# Designing a nanobody against YbeY

The target is the bacterial endoribonuclease YbeY.

Target sequence: MTEGGTVSEVSPYEITVSGRLGALQHADVRAAVARVFDGEGRAVVLSVTFVGRDTMRCLNATHKDHDWPTDVLAFALTDPCGRTAGDVYVCPWIAAREARQRGLPLREELLRLVIHGALHALGYDHPDDAGRTRSPMWRRQERYVGMLA

Starting nanobody, numbered sequentially along the chain: QVQLVESGGGLVQAGDSLTLSCAASGRTPITRDMGWFRQHPGKEREFVASIHWLAGRTYYADSVKGRFTISRDDVKNMVYLQMNSLKPEDTAVYYCAANLPGKWATSAGGYKYWGQGTQVTVSS

Predicted structure:
């Protein structure tokens, strides 16, 4: 493929996916994020990185003072010029454990975490308590999960 | 403790190229970005380029876009700055730096680890 023959199906969004994720392909992650950006009518430059337990524990300890891994961490970043970006880190090992314990398909749970992270990167937030599942962010999240699951 | 050591600086003529290298050693924390800053005489450090370590995404200051390229070698824990078409205004001490997750890549205040710097001098 020559430089002049660029494929016309290039996404308008800058979404970088890294790391290993067994049953879910990097393209599936990019498609899920693109669906969120389309539905919200706005986007940020986003990285989604799948990391192991030890890496996630280090991330969580550095930023939440929690010396244990979690399933997802997301950061919404704004530079001084107003340009925005987001970083999402997902731990598939924790996601698989949680999916198994709850009887949920792993693919759906991974997509939920990706969508959750993308919404955080766009600036949505939620309470940390039982009100989380009643939040506007949660309702948006579950709508997108339903479109893709 | 992370140590960052720059190399490859020197005296060159306008229009020349140089490659700077940065070796990271010691306990390796999880970093978001590794990057290069430079400091002109009597001025504050300014952003040059950075690379998101895990994602590989790069950022450049406007003054160096198209001339400088940042890259990484994950195996060797190395970051490189290829500087082409050098100009006298590129003369500065160049510093390698690394930041933590949750920090933006172009802010010096967000970088926790710094090298000691390497001098680049571009004569006209």

Structures and outcomes alike are computed rather than measured, with each effect drawn from a comparison of predicted interfaces.

## Candidate 1

Is R to S at binder position 57 a gain, a loss or neutral for binding?

It is a predicted gain, and this candidate becomes the baseline, the best design so far. In CDR2, R57 lies against target V45 and S47, whereas serine makes no lasting contact. A long, charged side chain may fit poorly in that particular arrangement.

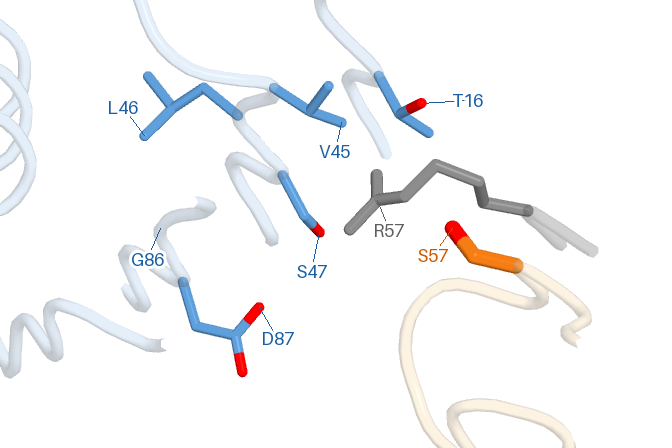
R to S at position 57 near target V45 and S47, with the old side chain gray, the new one orange and target residues blue. Dashes in these pictures mark polar contacts in a single prediction; the text follows the consensus of the predictions, so the two can differ.

## Candidate 2

Does R to Y at position 32 make a better binder than the baseline?

No, predicted binding is far worse, so arginine stays. This CDR1 residue forms a salt bridge with target D87. Tyrosine has no positive charge to offer the aspartate, which may be why the nanobody cannot be placed reliably.

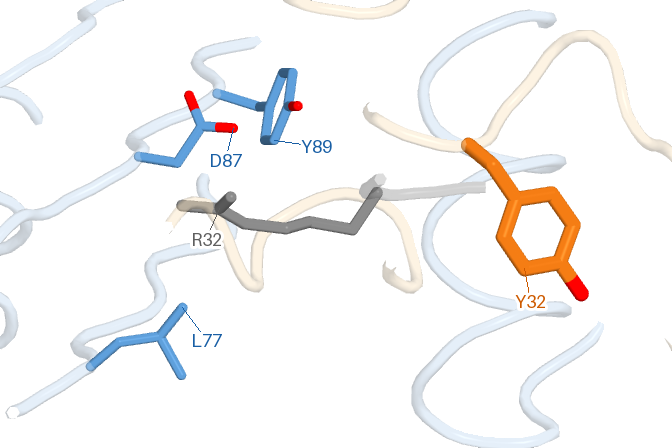
R to Y at position 32, near target L77, D87 and Y89.

## Candidate 3

With P to S at position 101, does the binder hold the target any differently?

Yes, its modelled hold is far weaker, and proline is kept. P101 in CDR3 rests against target L59 and F75; with serine, no clear binding arrangement emerges. Proline probably both covers this hydrophobic patch and stiffens the loop.

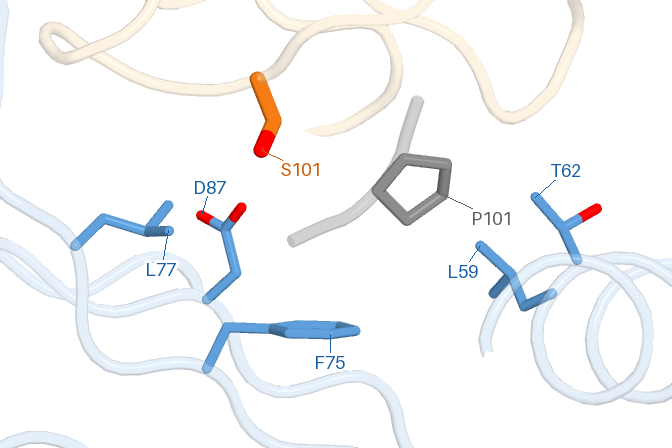
P to S at position 101, laid onto the earlier pose near target L59 and F75.

## Candidate 4

Where does G to D at binder position 102 land relative to the baseline?

It is predicted to be on par and is not adopted. Either CDR3 residue only grazes target F75 and L77. Binder R32 picks up contact with L77, without evident benefit.

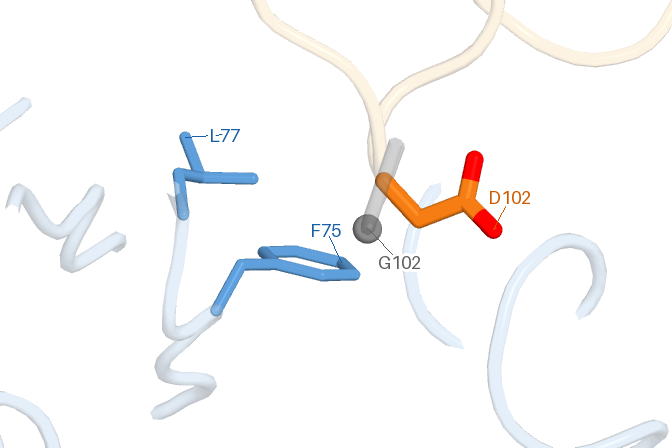
G to D at position 102, near target F75 and L77.

## Candidate 5

Does M to V at binder position 34 count as a gain, a loss or neutral?

It counts as a computed gain and joins the baseline. Neither residue at this CDR1 position keeps contact with the target, so contacts do not explain the result. The shorter, branched valine might support the loop differently.

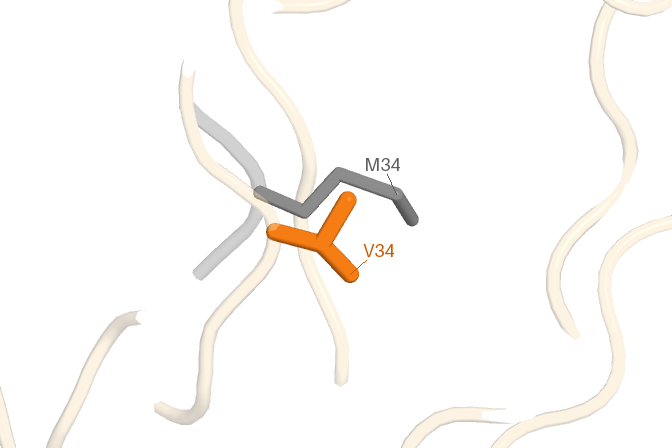
M to V at position 34, with no target residue close enough to draw.

## Candidate 6

Is it fair to say that N in place of R at position 32 improves the binder?

No, it is expected to bind far worse, and the baseline stands. The complex, which had a salt bridge to target D87, becomes uncertain. Asparagine can form hydrogen bonds, but is presumably too short and lacks the necessary charge.

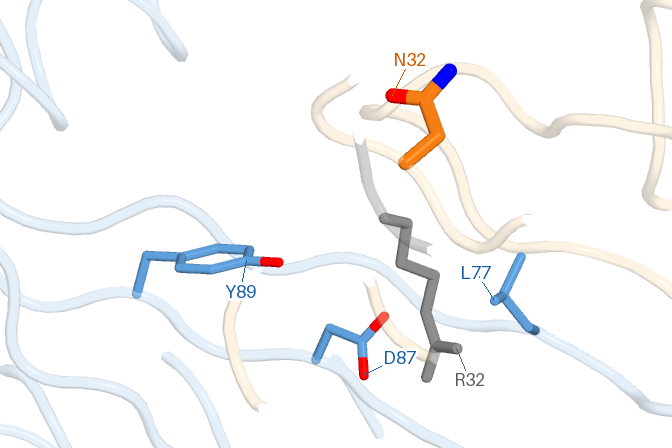
R to N at position 32, near target L77, D87 and Y89.

## Candidate 7

Does the binder's hold change with T to L at position 31, A to G at position 55 and S to R at position 57?

Yes, it is predicted to hold better, and all three substitutions are carried forward. Position 31 in CDR1 has no stable contact either way, and position 55 in CDR2 keeps its backbone hydrogen bond to target S18. S57, by now brushing target T16, gives way to an arginine that forms a salt bridge with target E14, though close to the like charge of target R83. Binder P29 gains contact with target T55, while binder P101 loses target L59.

Arginine thus returns with a different partner than it first had, which may explain why it is now acceptable. No single substitution can be credited, however.

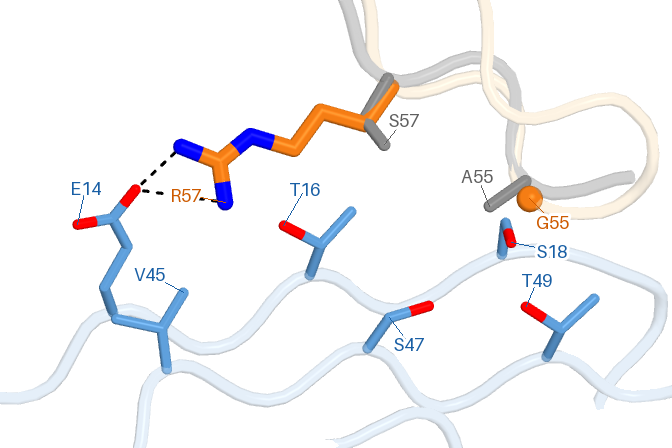
A to G at position 55 and S to R at position 57, near target E14, T16 and S18.

## Candidate 8

How does R to K at binder position 32 compare with the baseline?

It falls far below in predicted binding and is dropped. Lysine keeps the positive charge, yet yields no convincing complex. Pairing with target D87 seems to require arginine's longer reach or its flat guanidinium group, which can engage both carboxylate oxygens.

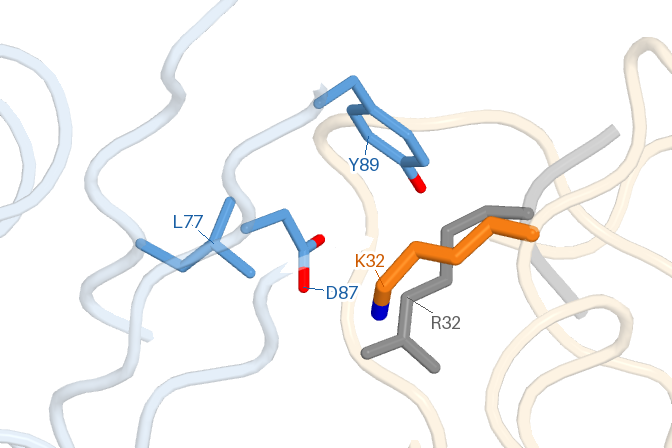
R to K at position 32, near target L77, D87 and Y89.

## Candidate 9

Is K to A at binder position 112 a gain, a loss or neither?

The prediction is neutral, and lysine stays. This CDR3 position has no persistent target contact before or after, consistent with its charge mattering little.

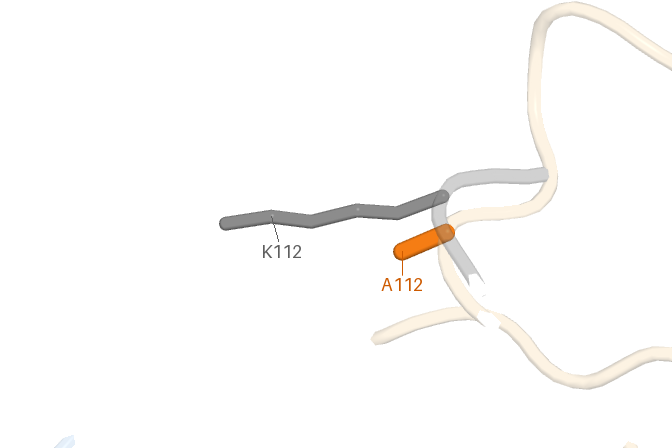
K to A at position 112, with no target residue close enough to draw.

## Candidate 10

Do G to A at position 55, A to S at position 105 and G to E at position 109 make a better binder?

No, modelled binding is worse, and none is kept. A55 loses the backbone hydrogen bond to target S18 and only skims that strand and its neighbor. Binder L54 leaves target T55, and binder R57 moves away from target R83. In CDR3, S105 grazes target P80, while position 109 stays out of contact.

The lost hydrogen bond may matter, but alanine makes that bond in an earlier baseline, so it cannot be singled out.

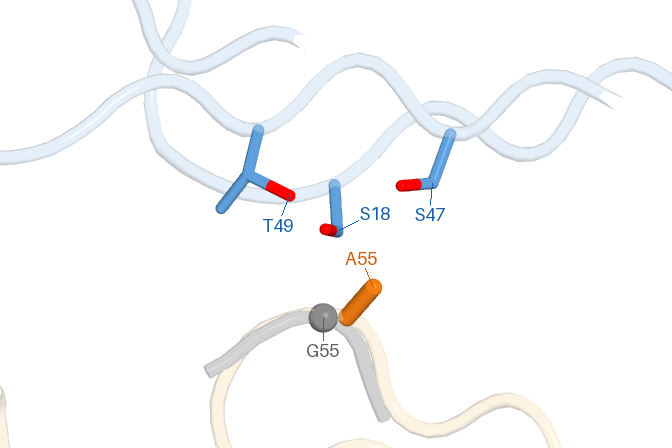
G to A at position 55, near target S18, S47 and T49.

## Candidate 11

Does N to T at position 99 alter the binder's grip?

Not really: computed binding is about the same, and the baseline is unchanged. Neither side chain at this CDR3 position steadily engages the target.

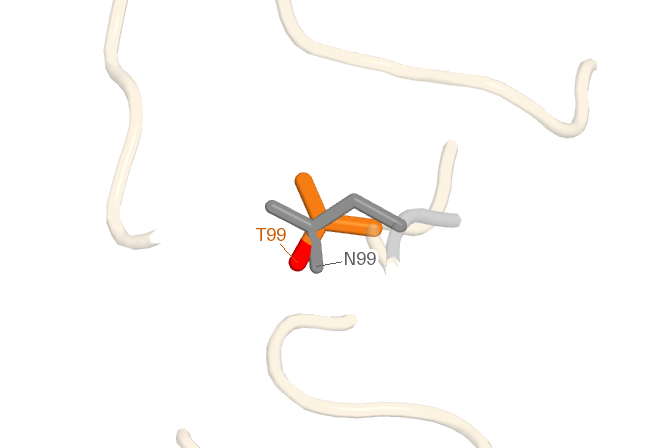
N to T at position 99, with no target residue close enough to draw.

## Candidate 12

Where does P to W at binder position 29 stand against the baseline?

It is predicted to stand far below, so proline remains. P29 in CDR1 sits against target T55 on a helix, and tryptophan leaves the nanobody's placement in doubt. The large ring may not fit, or the loop may need proline's rigidity.

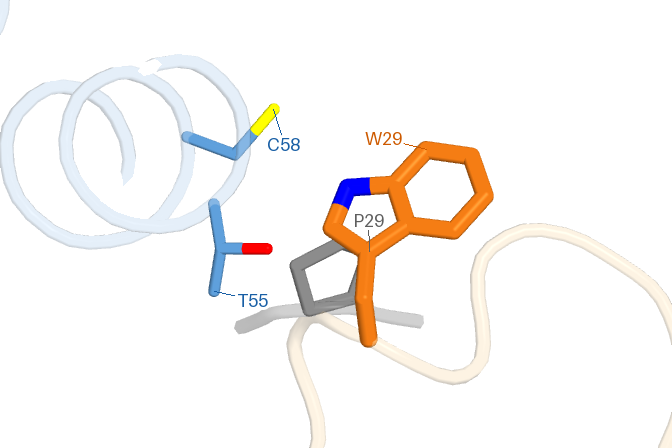
P to W at position 29, near target T55 and C58.

## Candidate 13

Should P to Y at binder position 101 be called a gain, a loss or neutral?

It is a large predicted loss and is discarded. Proline contacts target F75, and although tyrosine could in principle stack there, no dependable complex results. Since both small serine and large tyrosine fare badly, proline's compact shape and backbone constraint probably matter.

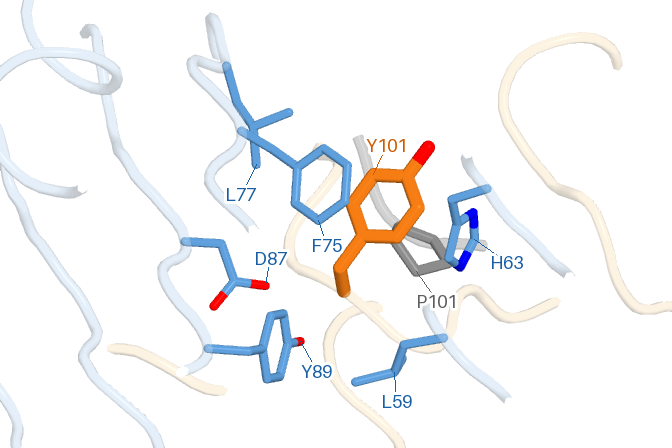
P to Y at position 101, near target L59, H63 and F75.

## Candidate 14

Does a binder with G to R at position 102 beat the baseline?

No, it is expected to bind far worse, and glycine stays. Light contact with target F75 and L77 gives way to an unresolved binding position. Aspartate is tolerated here, so arginine's length or positive charge is a likelier cause than the loss of glycine itself.

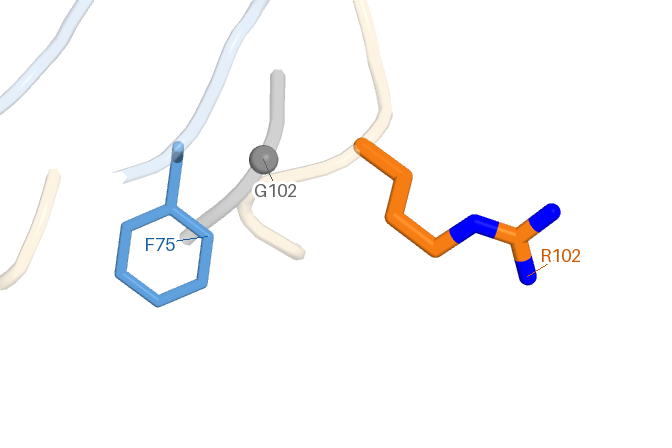
G to R at position 102, laid onto the earlier pose near target F75.

## Candidate 15

Does the binder hold differently with P to Q at position 29, G to Q at position 55 and Y to F at position 59?

Yes, its predicted hold is far weaker, and the set is rejected. Q29 touches target C58 as well as T55. Q55 hydrogen bonds to target T16, S18, T49 and the V48 backbone, and lies against S47. F59 in CDR2 keeps tyrosine's contact with target P80.

Meanwhile, binder H52 loses its hydrogen bond and packing with target Y89, and binder L54 trades target T55 for T49. These losses may outweigh the new bonds, which must compete with water, but no substitution is tested alone.

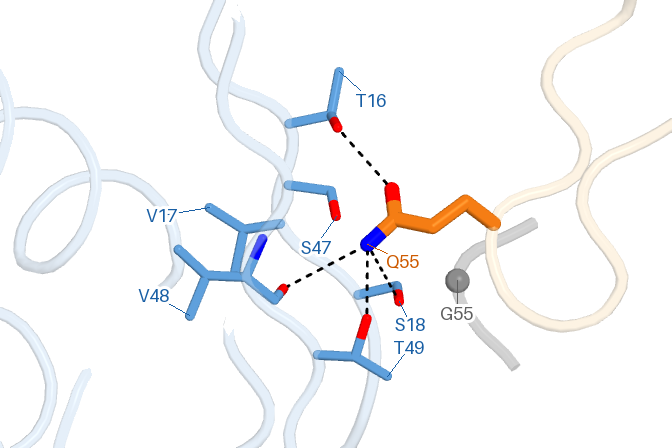
G to Q at position 55, near target T16, S18, V48 and T49.

## Candidate 16

Where does the binder land with R to G at position 32, G to I at position 55 and Y to F at position 59?

It lands far below the baseline in predicted binding and is set aside. The salt bridge to target D87 disappears and the nanobody shifts. I55 meets target V45 instead of bonding to S18, and F59 spreads across target D79, P80 and C81.

Binder I30 gains target Y89, and binder R57 gains target V45 and R83, but binder H52 and L54 lose Y89 and T55, respectively. Removing R32 is a plausible cause, given the single substitutions there, though the other two may contribute.

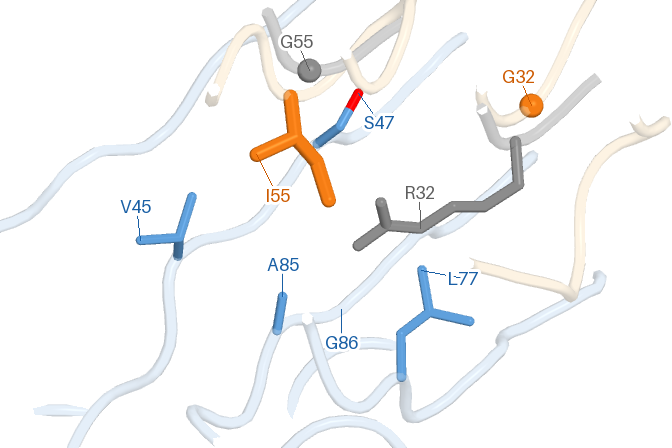
G to I at position 55 and R to G at position 32, with the old binder laid onto the new pose near target V45 and L77.

## Candidate 17

Do R to Y at position 32, G to W at position 102 and W to N at position 104 add up to a gain, a loss or no change for the binder?

They give a large computed loss, and none is retained. No credible binding arrangement remains. The set removes the charge paired with target D87, adds bulk beside target F75 and L77, and takes away the CDR3 ring covering target V45, D79, P80 and A85. Y32 is already very damaging alone, so the effects of the other two are unclear.

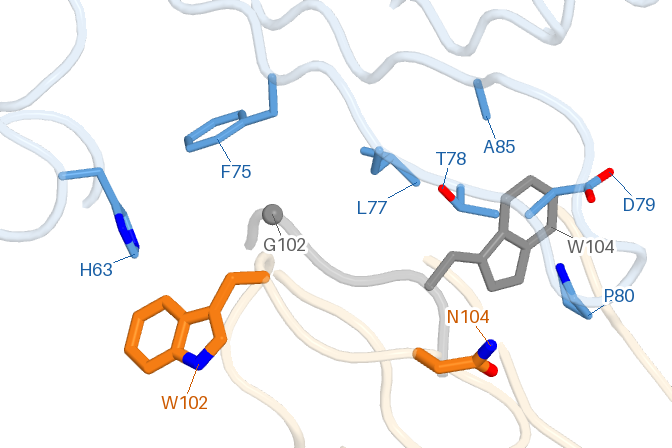
G to W at position 102 and W to N at position 104, laid onto the earlier pose near target F75, D79 and A85.

## Candidate 18

Is the binder any better with W to R at position 104?

No, it is predicted to bind far worse, and tryptophan stays. With arginine, the nanobody has no well-defined position on the target. A flexible, charged side chain probably cannot replace the broad ring over target V45, P80 and A85, even with acidic D79 nearby.

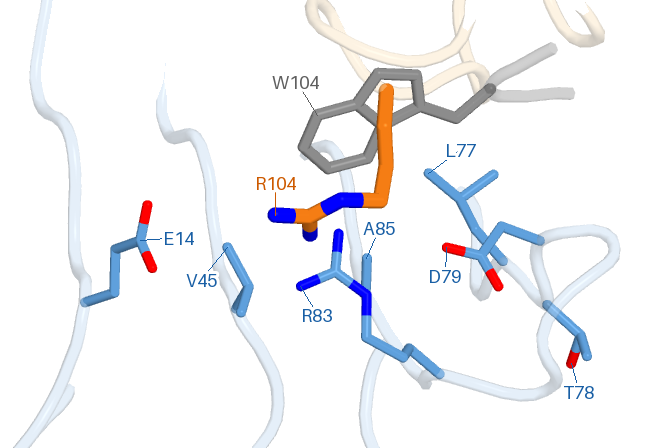
W to R at position 104, near target V45, D79 and A85.

## Which design comes out best?

Candidate 7 does, with far better predicted binding than the start and a moderately confident modelled interface. It carries T to L at position 31, M to V at position 34 and A to G at position 55, with position 57 back to arginine.

Final sequence: QVQLVESGGGLVQAGDSLTLSCAASGRTPILRDVGWFRQHPGKEREFVASIHWLGGRTYYADSVKGRFTISRDDVKNMVYLQMNSLKPEDTAVYYCAANLPGKWATSAGGYKYWGQGTQVTVSS

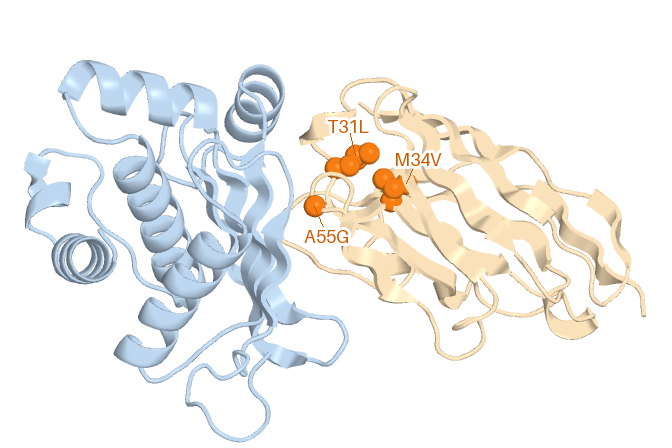
The final complex, with the target pale blue, the binder pale orange and side chains that differ from the start as orange spheres.

## What does this target want from a binder?

The predictions most clearly favor arginine at binder position 32 for target D87, tryptophan's broad ring at 104 over V45, D79, P80 and A85, and compact prolines at 29 and 101 against T55 and F75. They also favor valine over methionine at 34, despite its lack of contact.

Less directly, they support a CDR2 that keeps H52 on target Y89, L54 on target T55, L59 and Y89, a small residue at 55 bonding through its backbone to target S18, and R57 paired with target E14.

They disfavor replacing R32, even with lysine, putting large rings at 29 or 101, and placing arginine at 102 or 104. Extra contacts bring no predicted benefit when established ones are lost in exchange.